# Shaping a minibinder against ribonuclease VapC

The target is ribonuclease VapC from the Terrabacteria group, and the binder is a helical minibinder of 64 residues.

Target sequence: MRVLFDSSVIVAALVVSHPSHAACALQLNQALQQDIQGVISTHSLAEIYSVITRLPLQIPIRPQLAQQQLAVNLQHFEFVPLLVEDYQAAIAQMVSLNLPGGGIFDALIAQAAIKANVDKLLTLNPKHFNRLGEVIARLVQVPHFSKSL

Starting binder: MEERELIELIKRDPEVRREYIATVRRLAAASGIGPISEAEALQLPEVLAFYIREFRRVLRRRRR

In silico complex, binder last:
């Protein structure tokens, strides 16, 4: 099973104090154990770095610590590069939907999911992806703690 | 031992806390990261799950 992790899920899995940590860490651990094939957009690497180094802590996370976290937690991940064609497709989609602003980055993540033929797109922001169309909406899953279901 | 339980043990047990700080410093040095203060290391259990995960593995190896 091929699972794309958006930045929200990775950040929650890395940060123990995050309200969704337990559910997201469970998913990340499955990818680390190679029980699933983790997939991530190259754009998400930059977003995770930015978020981690900007956490409102008494001692900020150093750039080198953020770099370490990307290396150790994404060790078995497949990285999906985004080329100019992917950006143009994402922009065209946002134009077609008449959606301005930061939603363009969600459209880029959705392009990565389609390009990589993933089975699921894990996000803590399902509305941001559901609005991008039925193809993406069918892939969207919010991490949750589940016993056996 | 769950993450939260281990974090609380680090906070209350000086010997466990010392071993945790040593583990953080060792892992940071292995990645080429400069010196980590005790204050920085003690903040990390709440903010970077990697360090708690690795410390748990260290404790398991010592208890074999």
């Amino acid at each position: 099973m091929r699972v794309l992790f958006d930045s929200s899920v990775i950040v929650a899995a890395l940060v123990v104090s995050h309200p969704s940590h337990a559910a997201c860490a469970l998913q990340l651990n499955q990818a680390l154990q190679q029980d699933i094939q983790g997939v991530i957009s190259t754009h998400s690497l930059a977003e995770i770095y930015s978020v981690i180094t900007r956490l409102p802590l008494q001692i900020p996370i150093r750039p080198q610590l953020a770099q370490q976290q990307l290396a150790v937690n994404l060790q078995h991940f497949e990285f999906v590069p985004l080329l100019v064609e992917d950006y143009q497709a994402a922009i065209a989609q946002m134009v077609s939907l008449n959606l301005p602003g930061g939603g363009i980055f969600d459209a880029l993540i959705a392009q990565a999911a389609i390009k990589a033929n993933v089975d699921k797109l894990l996000t803590l922001n399902p509305k941001h992806f559901n609005r991008l169309g039925e193809v993406i909406a069918r892939l969207v899953q919010v991490p949750h703690f589940s016993k056996s279901l | 031992m769950e993450e939260r339980e281990l974090i609380e043990l680090i906070k209350r047990d000086p010997e466990v806390r010392r071993e945790y700080i040593a583990t953080v410093r060792r892992l940071a040095a292995a990645s080429g990261i400069g010196p980590i203060s005790e204050a920085e290391a003690l903040q990390l259990p709440e903010v970077l799950a990697f360090y708690i995960r690795e410390f748990r593995r260290v404790l398991r190896r010592r208890r074999r």

The site on the target combines helical residues, including L14, H21 and a stretch from Q64 to N73, with loop residues such as V16, L57, I59, I61 and R62. It offers greasy side chains, polar groups and exposed backbone.

Nothing here is measured: the structures are computed, and every effect on binding is a judgment drawn from how a structure prediction model rates the interface. Each mutant is made from, and compared with, the best design so far, called the reference. Mutations always refer to the binder.

## Q43→L

What happens when Q43, in helix 3, becomes leucine? The mutation is predicted to be damaging. Glutamine rests against target L57 and I59 and hydrogen-bonds to the I59 backbone, whereas leucine keeps only the nonpolar contact with I59. This greasy-looking loop seems to need a polar partner as well.

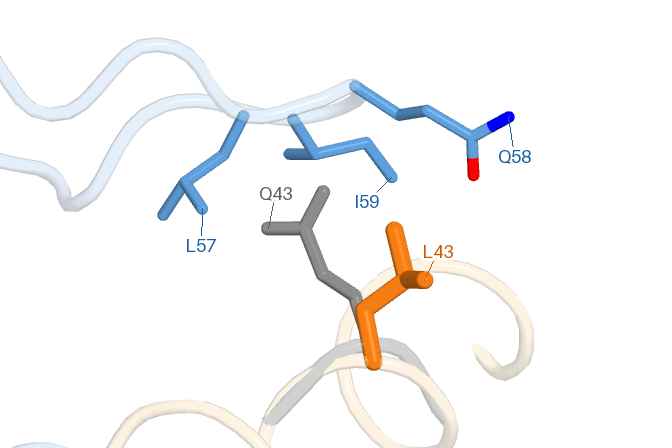
Q43→L beside target L57, Q58 and I59, with the old side chain gray, the new one orange and target residues blue. Only one of the repeated predictions is pictured each time, with dashes for its possible hydrogen bonds; only those that persist from model to model count as bonds in the text.

## Y51→F

How does Y51→F fare in helix 4? It is predicted to be damaging, though with some doubt. Both rings lie against target L65, but without the hydroxyl the hydrogen bond to target Q68 disappears. Binder L44 and L48 gain contact with L65, apparently without making up for it.

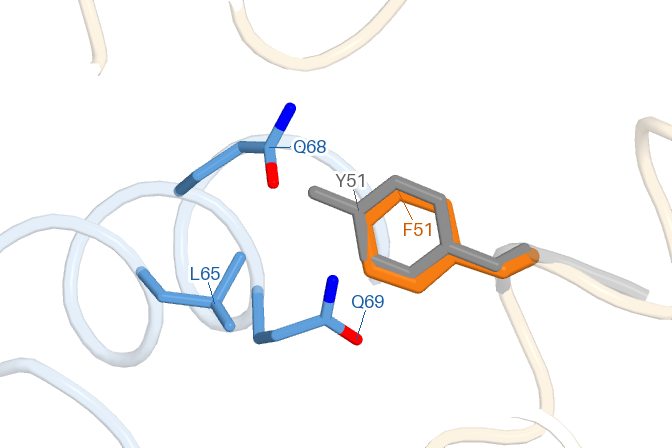
Y51→F with target L65, Q68 and Q69.

## Y51→W

And with tryptophan at the same position? The prediction is a damaging change. The larger ring touches target L65 and Q68, and binder F50 reaches target Q69, yet the hydrogen bond to Q68 is again missing. Both replacements suggest that tyrosine's hydroxyl is worth more than extra contact.

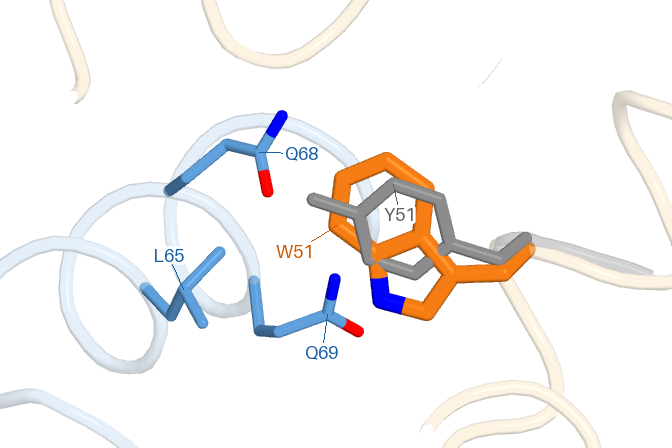
Y51→W near target L65, Q68 and Q69.

## I36→M and Q43→E

What comes of pairing I36→M, in a loop, with Q43→E? Together they are predicted to be damaging. Isoleucine only brushes target R62, while methionine settles against target L65. Glutamate hydrogen-bonds to the backbone of target Q58 and I59 but gives up glutamine's snug fit with L57 and I59. That loss may matter, but neither mutation is tested alone.

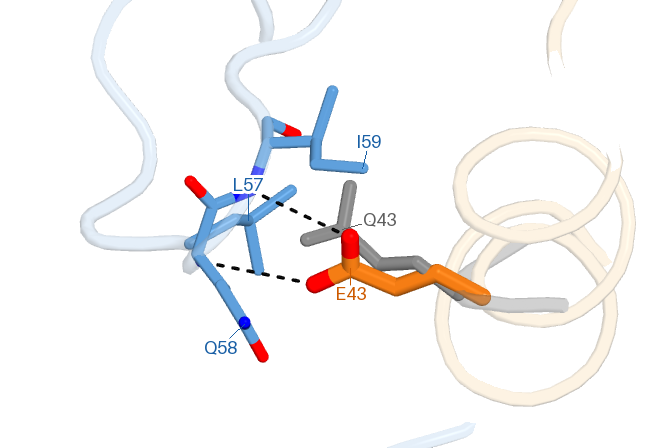
Q43→E with target L57, Q58 and I59.

## P45→E

Suppose P45, in helix 3, becomes glutamate? This is predicted to be tolerated, with no real change. Either residue merely grazes target V16, so the position may be too peripheral for a charge to matter. Binder L44 gains contact with target L65, to no evident benefit.

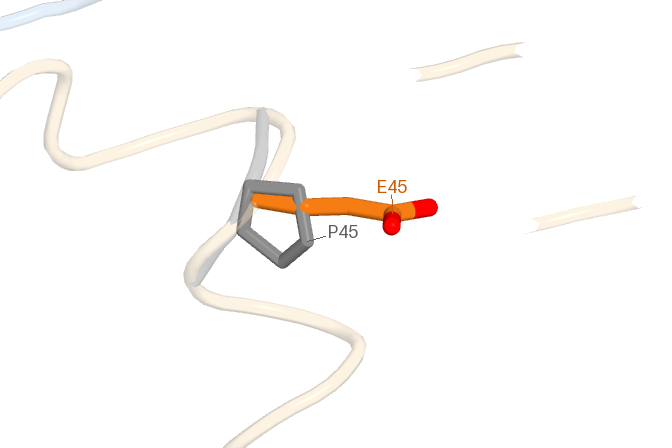
P45→E, with no target residue close enough to draw.

## E40→T

What does E40→T do in helix 3? It is predicted to be severely damaging. Glutamate lies along target I59 and forms a salt bridge with target R62. Short, uncharged threonine loses the bridge and scarcely reaches I59, so charge, length or both could be responsible.

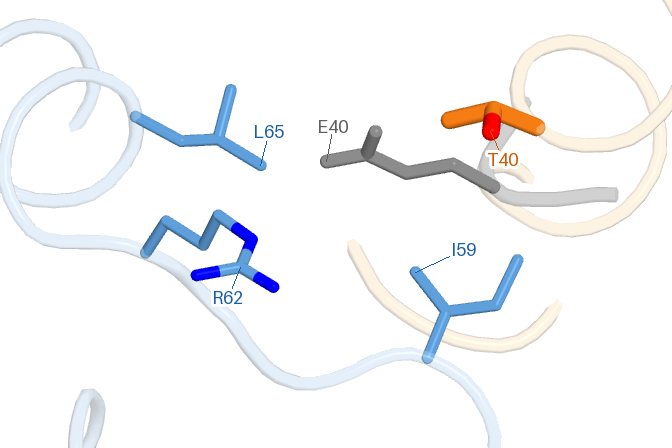
E40→T facing target I59, R62 and L65.

## R4→G and I33→L

How about R4→G in helix 1 together with I33→L in a loop? The pair is predicted to be highly damaging. Glycine loses arginine's faint contact with target V16 and S17. Isoleucine fits against target Q64, L65 and Q68, and leucine drops Q68. Meanwhile, the backbone of binder G32 bonds to Q64 and binder L48 meets L65. A poorer loop fit or a helix loosened by glycine could explain the result, and this mutant cannot separate them.

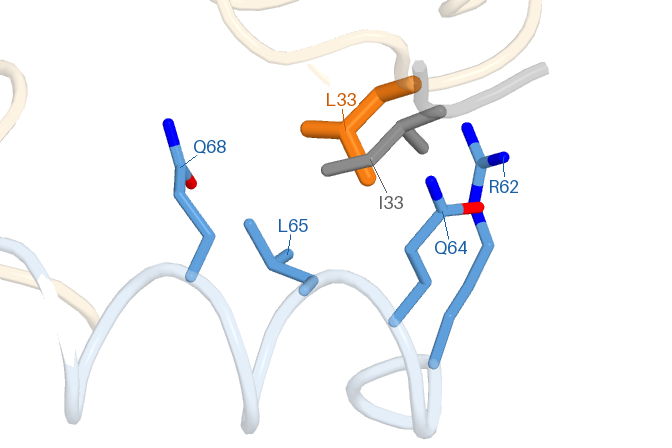
I33→L among target R62, Q64, L65 and Q68.

## E40→L

What if position 40 takes leucine? Here the mutation is predicted to be very damaging. Leucine touches target I59 and L65 but cannot form the salt bridge. The backbone bond from binder P35 to target R62 also goes, as does the contact between binder Y51 and L65. Since leucine keeps I59 and still fares as threonine does, the charge pairing with R62 is the likely essential.

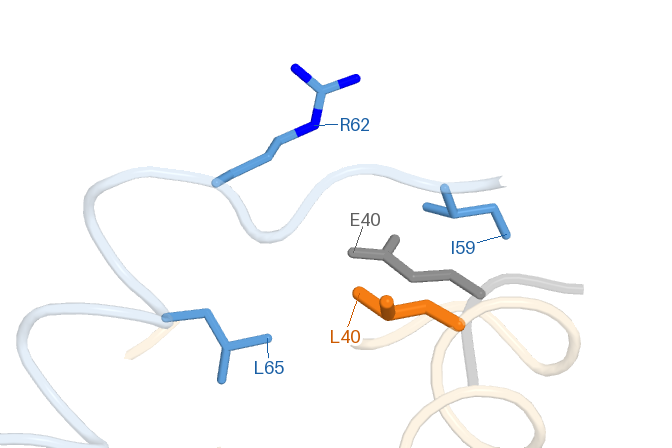
E40→L with target I59, R62 and L65.

## F50→Y

Where does F50→Y, in helix 4, leave the design? It is predicted to be advantageous, and this mutant becomes the reference. Both rings rest on target V72. A hydroxyl may suit the polar side chains nearby, but no new hydrogen bond appears, so the contacts leave the gain unexplained.

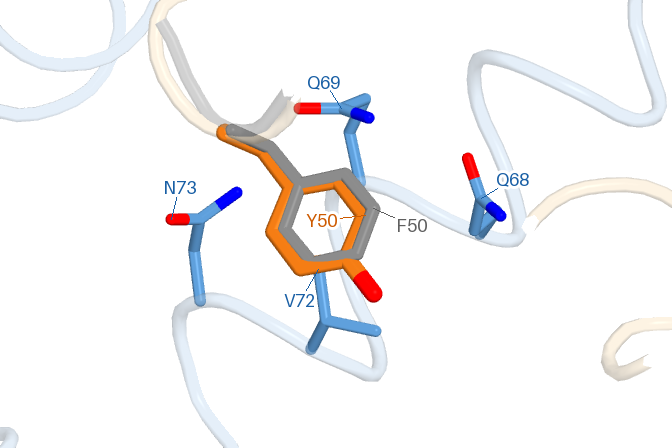
F50→Y beside target Q68, Q69, V72 and N73.

## R4→Q and P45→S

What follows from combining R4→Q with P45→S? The combination is predicted to be advantageous, so both join Y50 in the new reference. In the preceding reference R4 has no lasting target contact; glutamine just brushes target V16, as both proline and serine do from position 45. Binder L44 gains contact with target L65, but P45→E produces that too without benefit. The cause is unclear, and neither mutation can claim the credit alone.

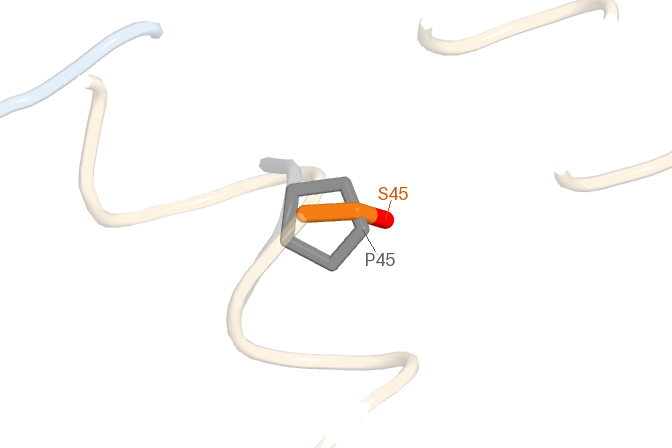
P45→S, with no target residue near enough to show.

## I7→A and E46→D

What is the effect of I7→A in helix 1 plus E46→D in helix 3? The prediction for the pair is damaging. Alanine loses isoleucine's light touch on target V16, while either acid at 46 only skims target V16 and S17. Such small contact changes explain little.

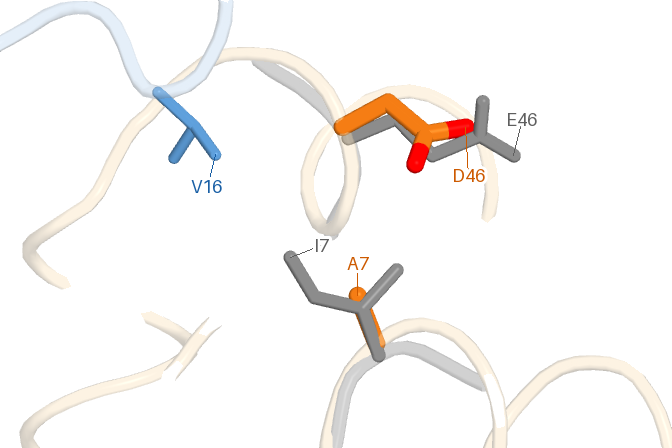
E46→D and I7→A near target V16.

## E46→D

And E46→D by itself? It is predicted to be tolerated, leaving the design about level with the reference. The glancing contacts with target V16 and S17 persist. This points to I7→A in the previous mutant, perhaps because isoleucine supports the binder's fold or its approach to V16.

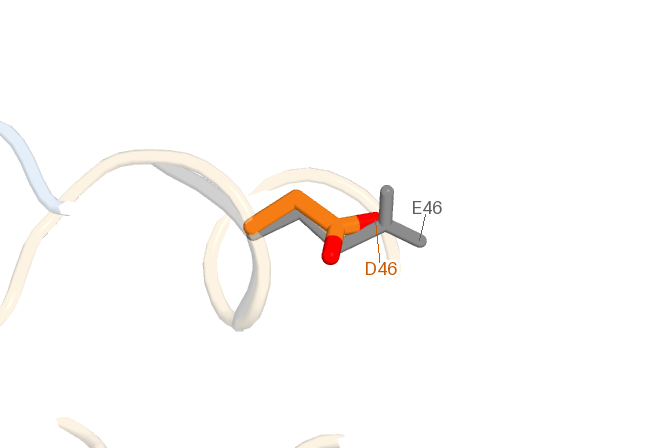
E46→D, with no target residue within drawing range.

## E2→T

What about E2→T, in the loop at the binder's start? No appreciable change is predicted: the mutation is tolerated. Neither residue makes sustained contact with the target, which probably explains the indifference.

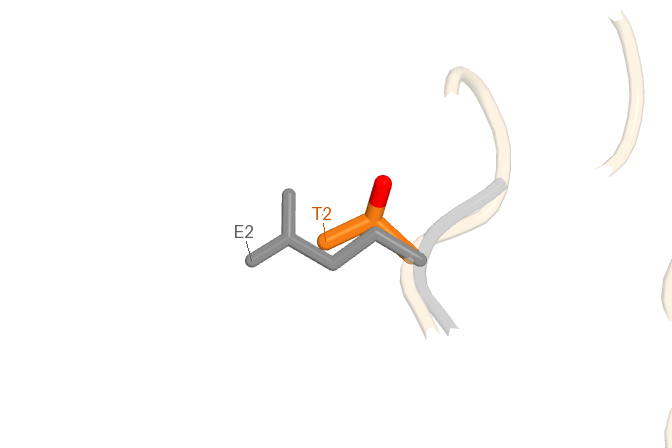
E2→T, shown without target residues because none is close.

## E46→D and L48→N

How does E46→D behave alongside L48→N, in the loop before helix 4? This mutant is predicted to be severely damaging to the interface. Leucine contacts target I61 and Q69, and polar asparagine keeps only Q69. The surroundings rearrange: D46 makes backbone hydrogen bonds with target V16 and S17, binder V47 loses its own to V16, and binder L27 loses its bond to target Q68. Binder Y50 shifts from Q69 to Q68, and binder I7 meets V16. With E46→D tolerated alone, L48→N is the likely cause, plausibly through losing the hydrophobic contact with I61.

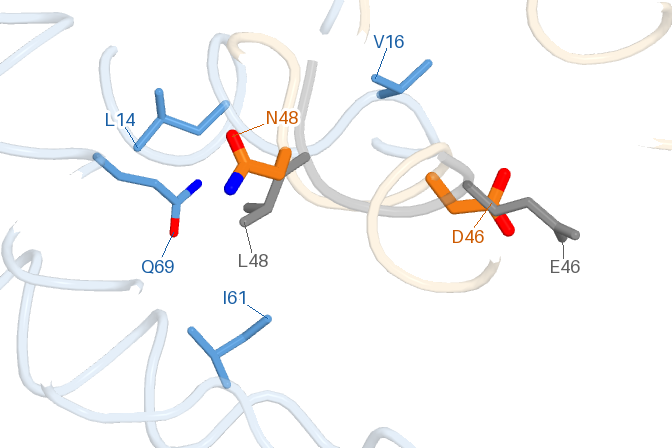
L48→N and E46→D with target L14, V16, I61 and Q69.

## E3→D and L48→N

What if L48→N is paired with E3→D in helix 1? The two are predicted to be damaging. Aspartate keeps glutamate's contact with target V16 and its hydrogen bond to target H21, and leans on H21 too. Asparagine again lacks target I61, binder Y50 leaves target Q69, and the backbone bond to V16 passes from binder V47 to E46. New contacts from binder Q4 and I7 to V16 do not appear to compensate.

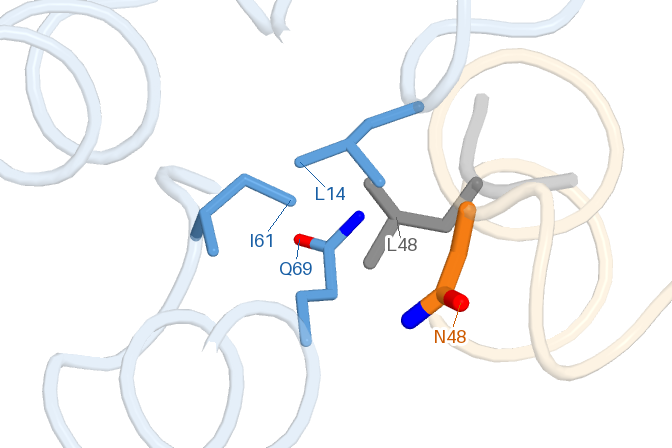
L48→N beside target L14, I61 and Q69.

## L48→N and Y51→F

How do L48→N and Y51→F do together? Again the prediction is damaging. Position 48 loses target I61, and position 51 loses its hydrogen bond to target Q68. Binder I7, E46, V47 and Y50 shift much as in the other N48 mutants. Either mutation may contribute, although the recurring loss of I61 strengthens the case for leucine.

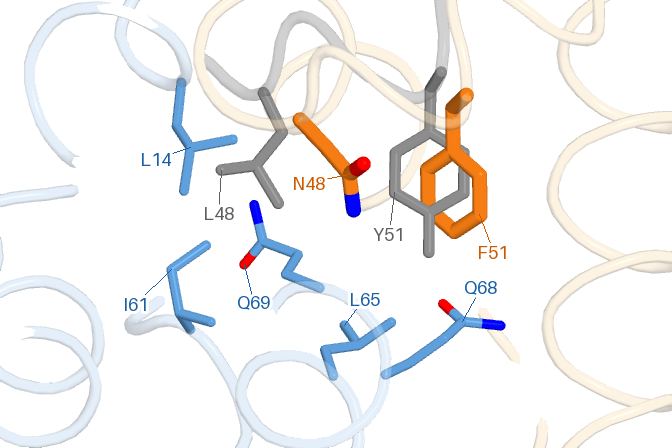
L48→N and Y51→F with target L14, I61, L65, Q68 and Q69.

## L27→T and E46→L

What results from L27→T in helix 2 with E46→L? They are predicted to be highly damaging. The backbone of L27 hydrogen-bonds to target Q68, which threonine hardly reaches. Leucine at 46 grazes target V16 and loses glutamate's slight contact with target S17. Threonine, a poor helix former, might displace the backbone, but the two effects cannot be told apart.

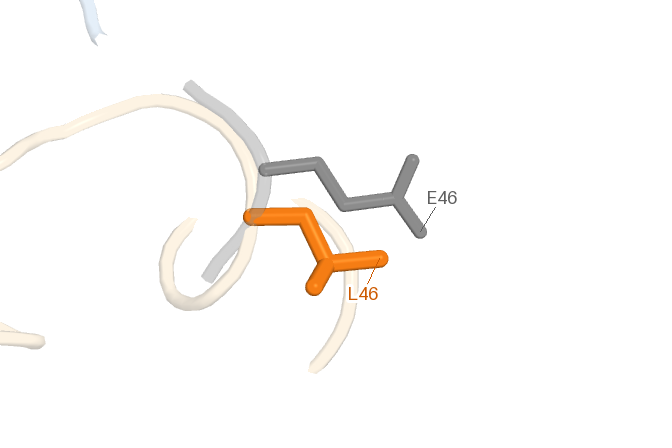
E46→L, with no target residue close enough to appear.

## E3→D

What does E3→D do alone? It is predicted to be damaging. Glutamate touches target V16 and hydrogen-bonds to target H21, while aspartate, one carbon shorter, holds no stable contact here. Because it does reach H21 in the mutant with N48, the shorter side chain seems to make the bond unreliable rather than impossible.

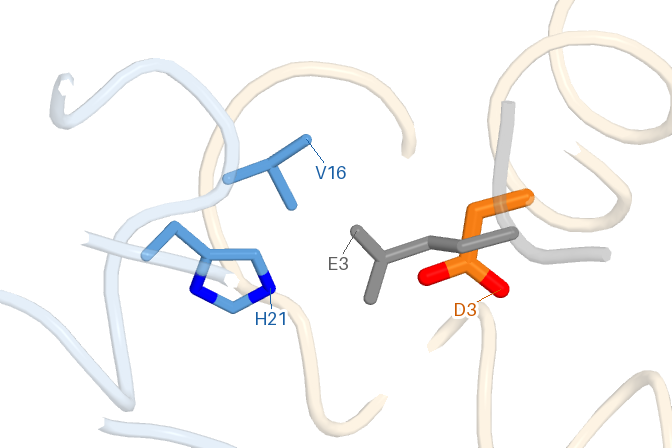
E3→D near target V16 and H21.

## Y20→F

How does Y20→F, in helix 2, turn out? The change is predicted to be tolerated, with neither gain nor loss. Neither ring has a lasting contact with the target, so this hydroxyl seems dispensable. Binder Y51 loses its contact with target L65 at no apparent cost.

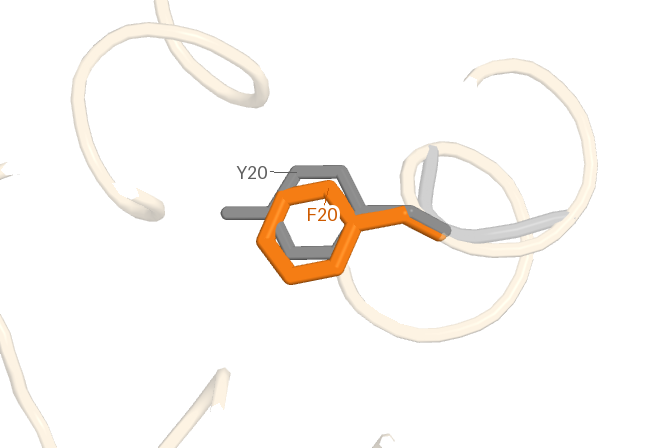
Y20→F, with no target residue nearby to draw.

## What this target wants from a binder

The best design carries R4→Q, P45→S and F50→Y, and its predicted interface is confident and far better than that of the starting design.

Final binder: MEEQELIELIKRDPEVRREYIATVRRLAAASGIGPISEAEALQLSEVLAYYIREFRRVLRRRRR

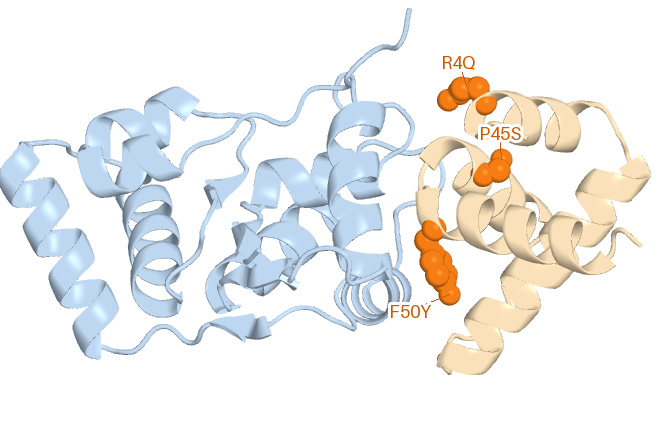
The final complex, with the target pale blue, the binder pale orange and side chains that differ from the start as orange spheres.

The predictions favor polar anchors of the right length set among hydrophobic contacts. Position 40 calls for glutamate opposite target R62, and position 3 for glutamate long enough to reach target H21. Glutamine at 43 both fits against target L57 and I59 and bonds to that loop's backbone. Tyrosine is preferred at 51, probably for its bond to target Q68, and at 50, over target Q69 and V72.

The evidence for leucine at 48, against target I61, and for isoleucine at 7 comes from double mutants. It is weaker still for keeping L27 and I33, and Q4 and S45 are supported only as a pair. Backbone bonds from binder P35, V47 and A49 to target R62, V16 and L14, and bonds from binder S31 and R53 to target Q68 and N73, also hold the modelled interface, though those binder residues are never mutated.

The predictions argue against trading a salt bridge or hydrogen bond for greasy bulk, shortening an anchor, or putting asparagine at 48. They leave some freedom at the edges, where E2→T, Y20→F, P45→E and E46→D are each tolerated.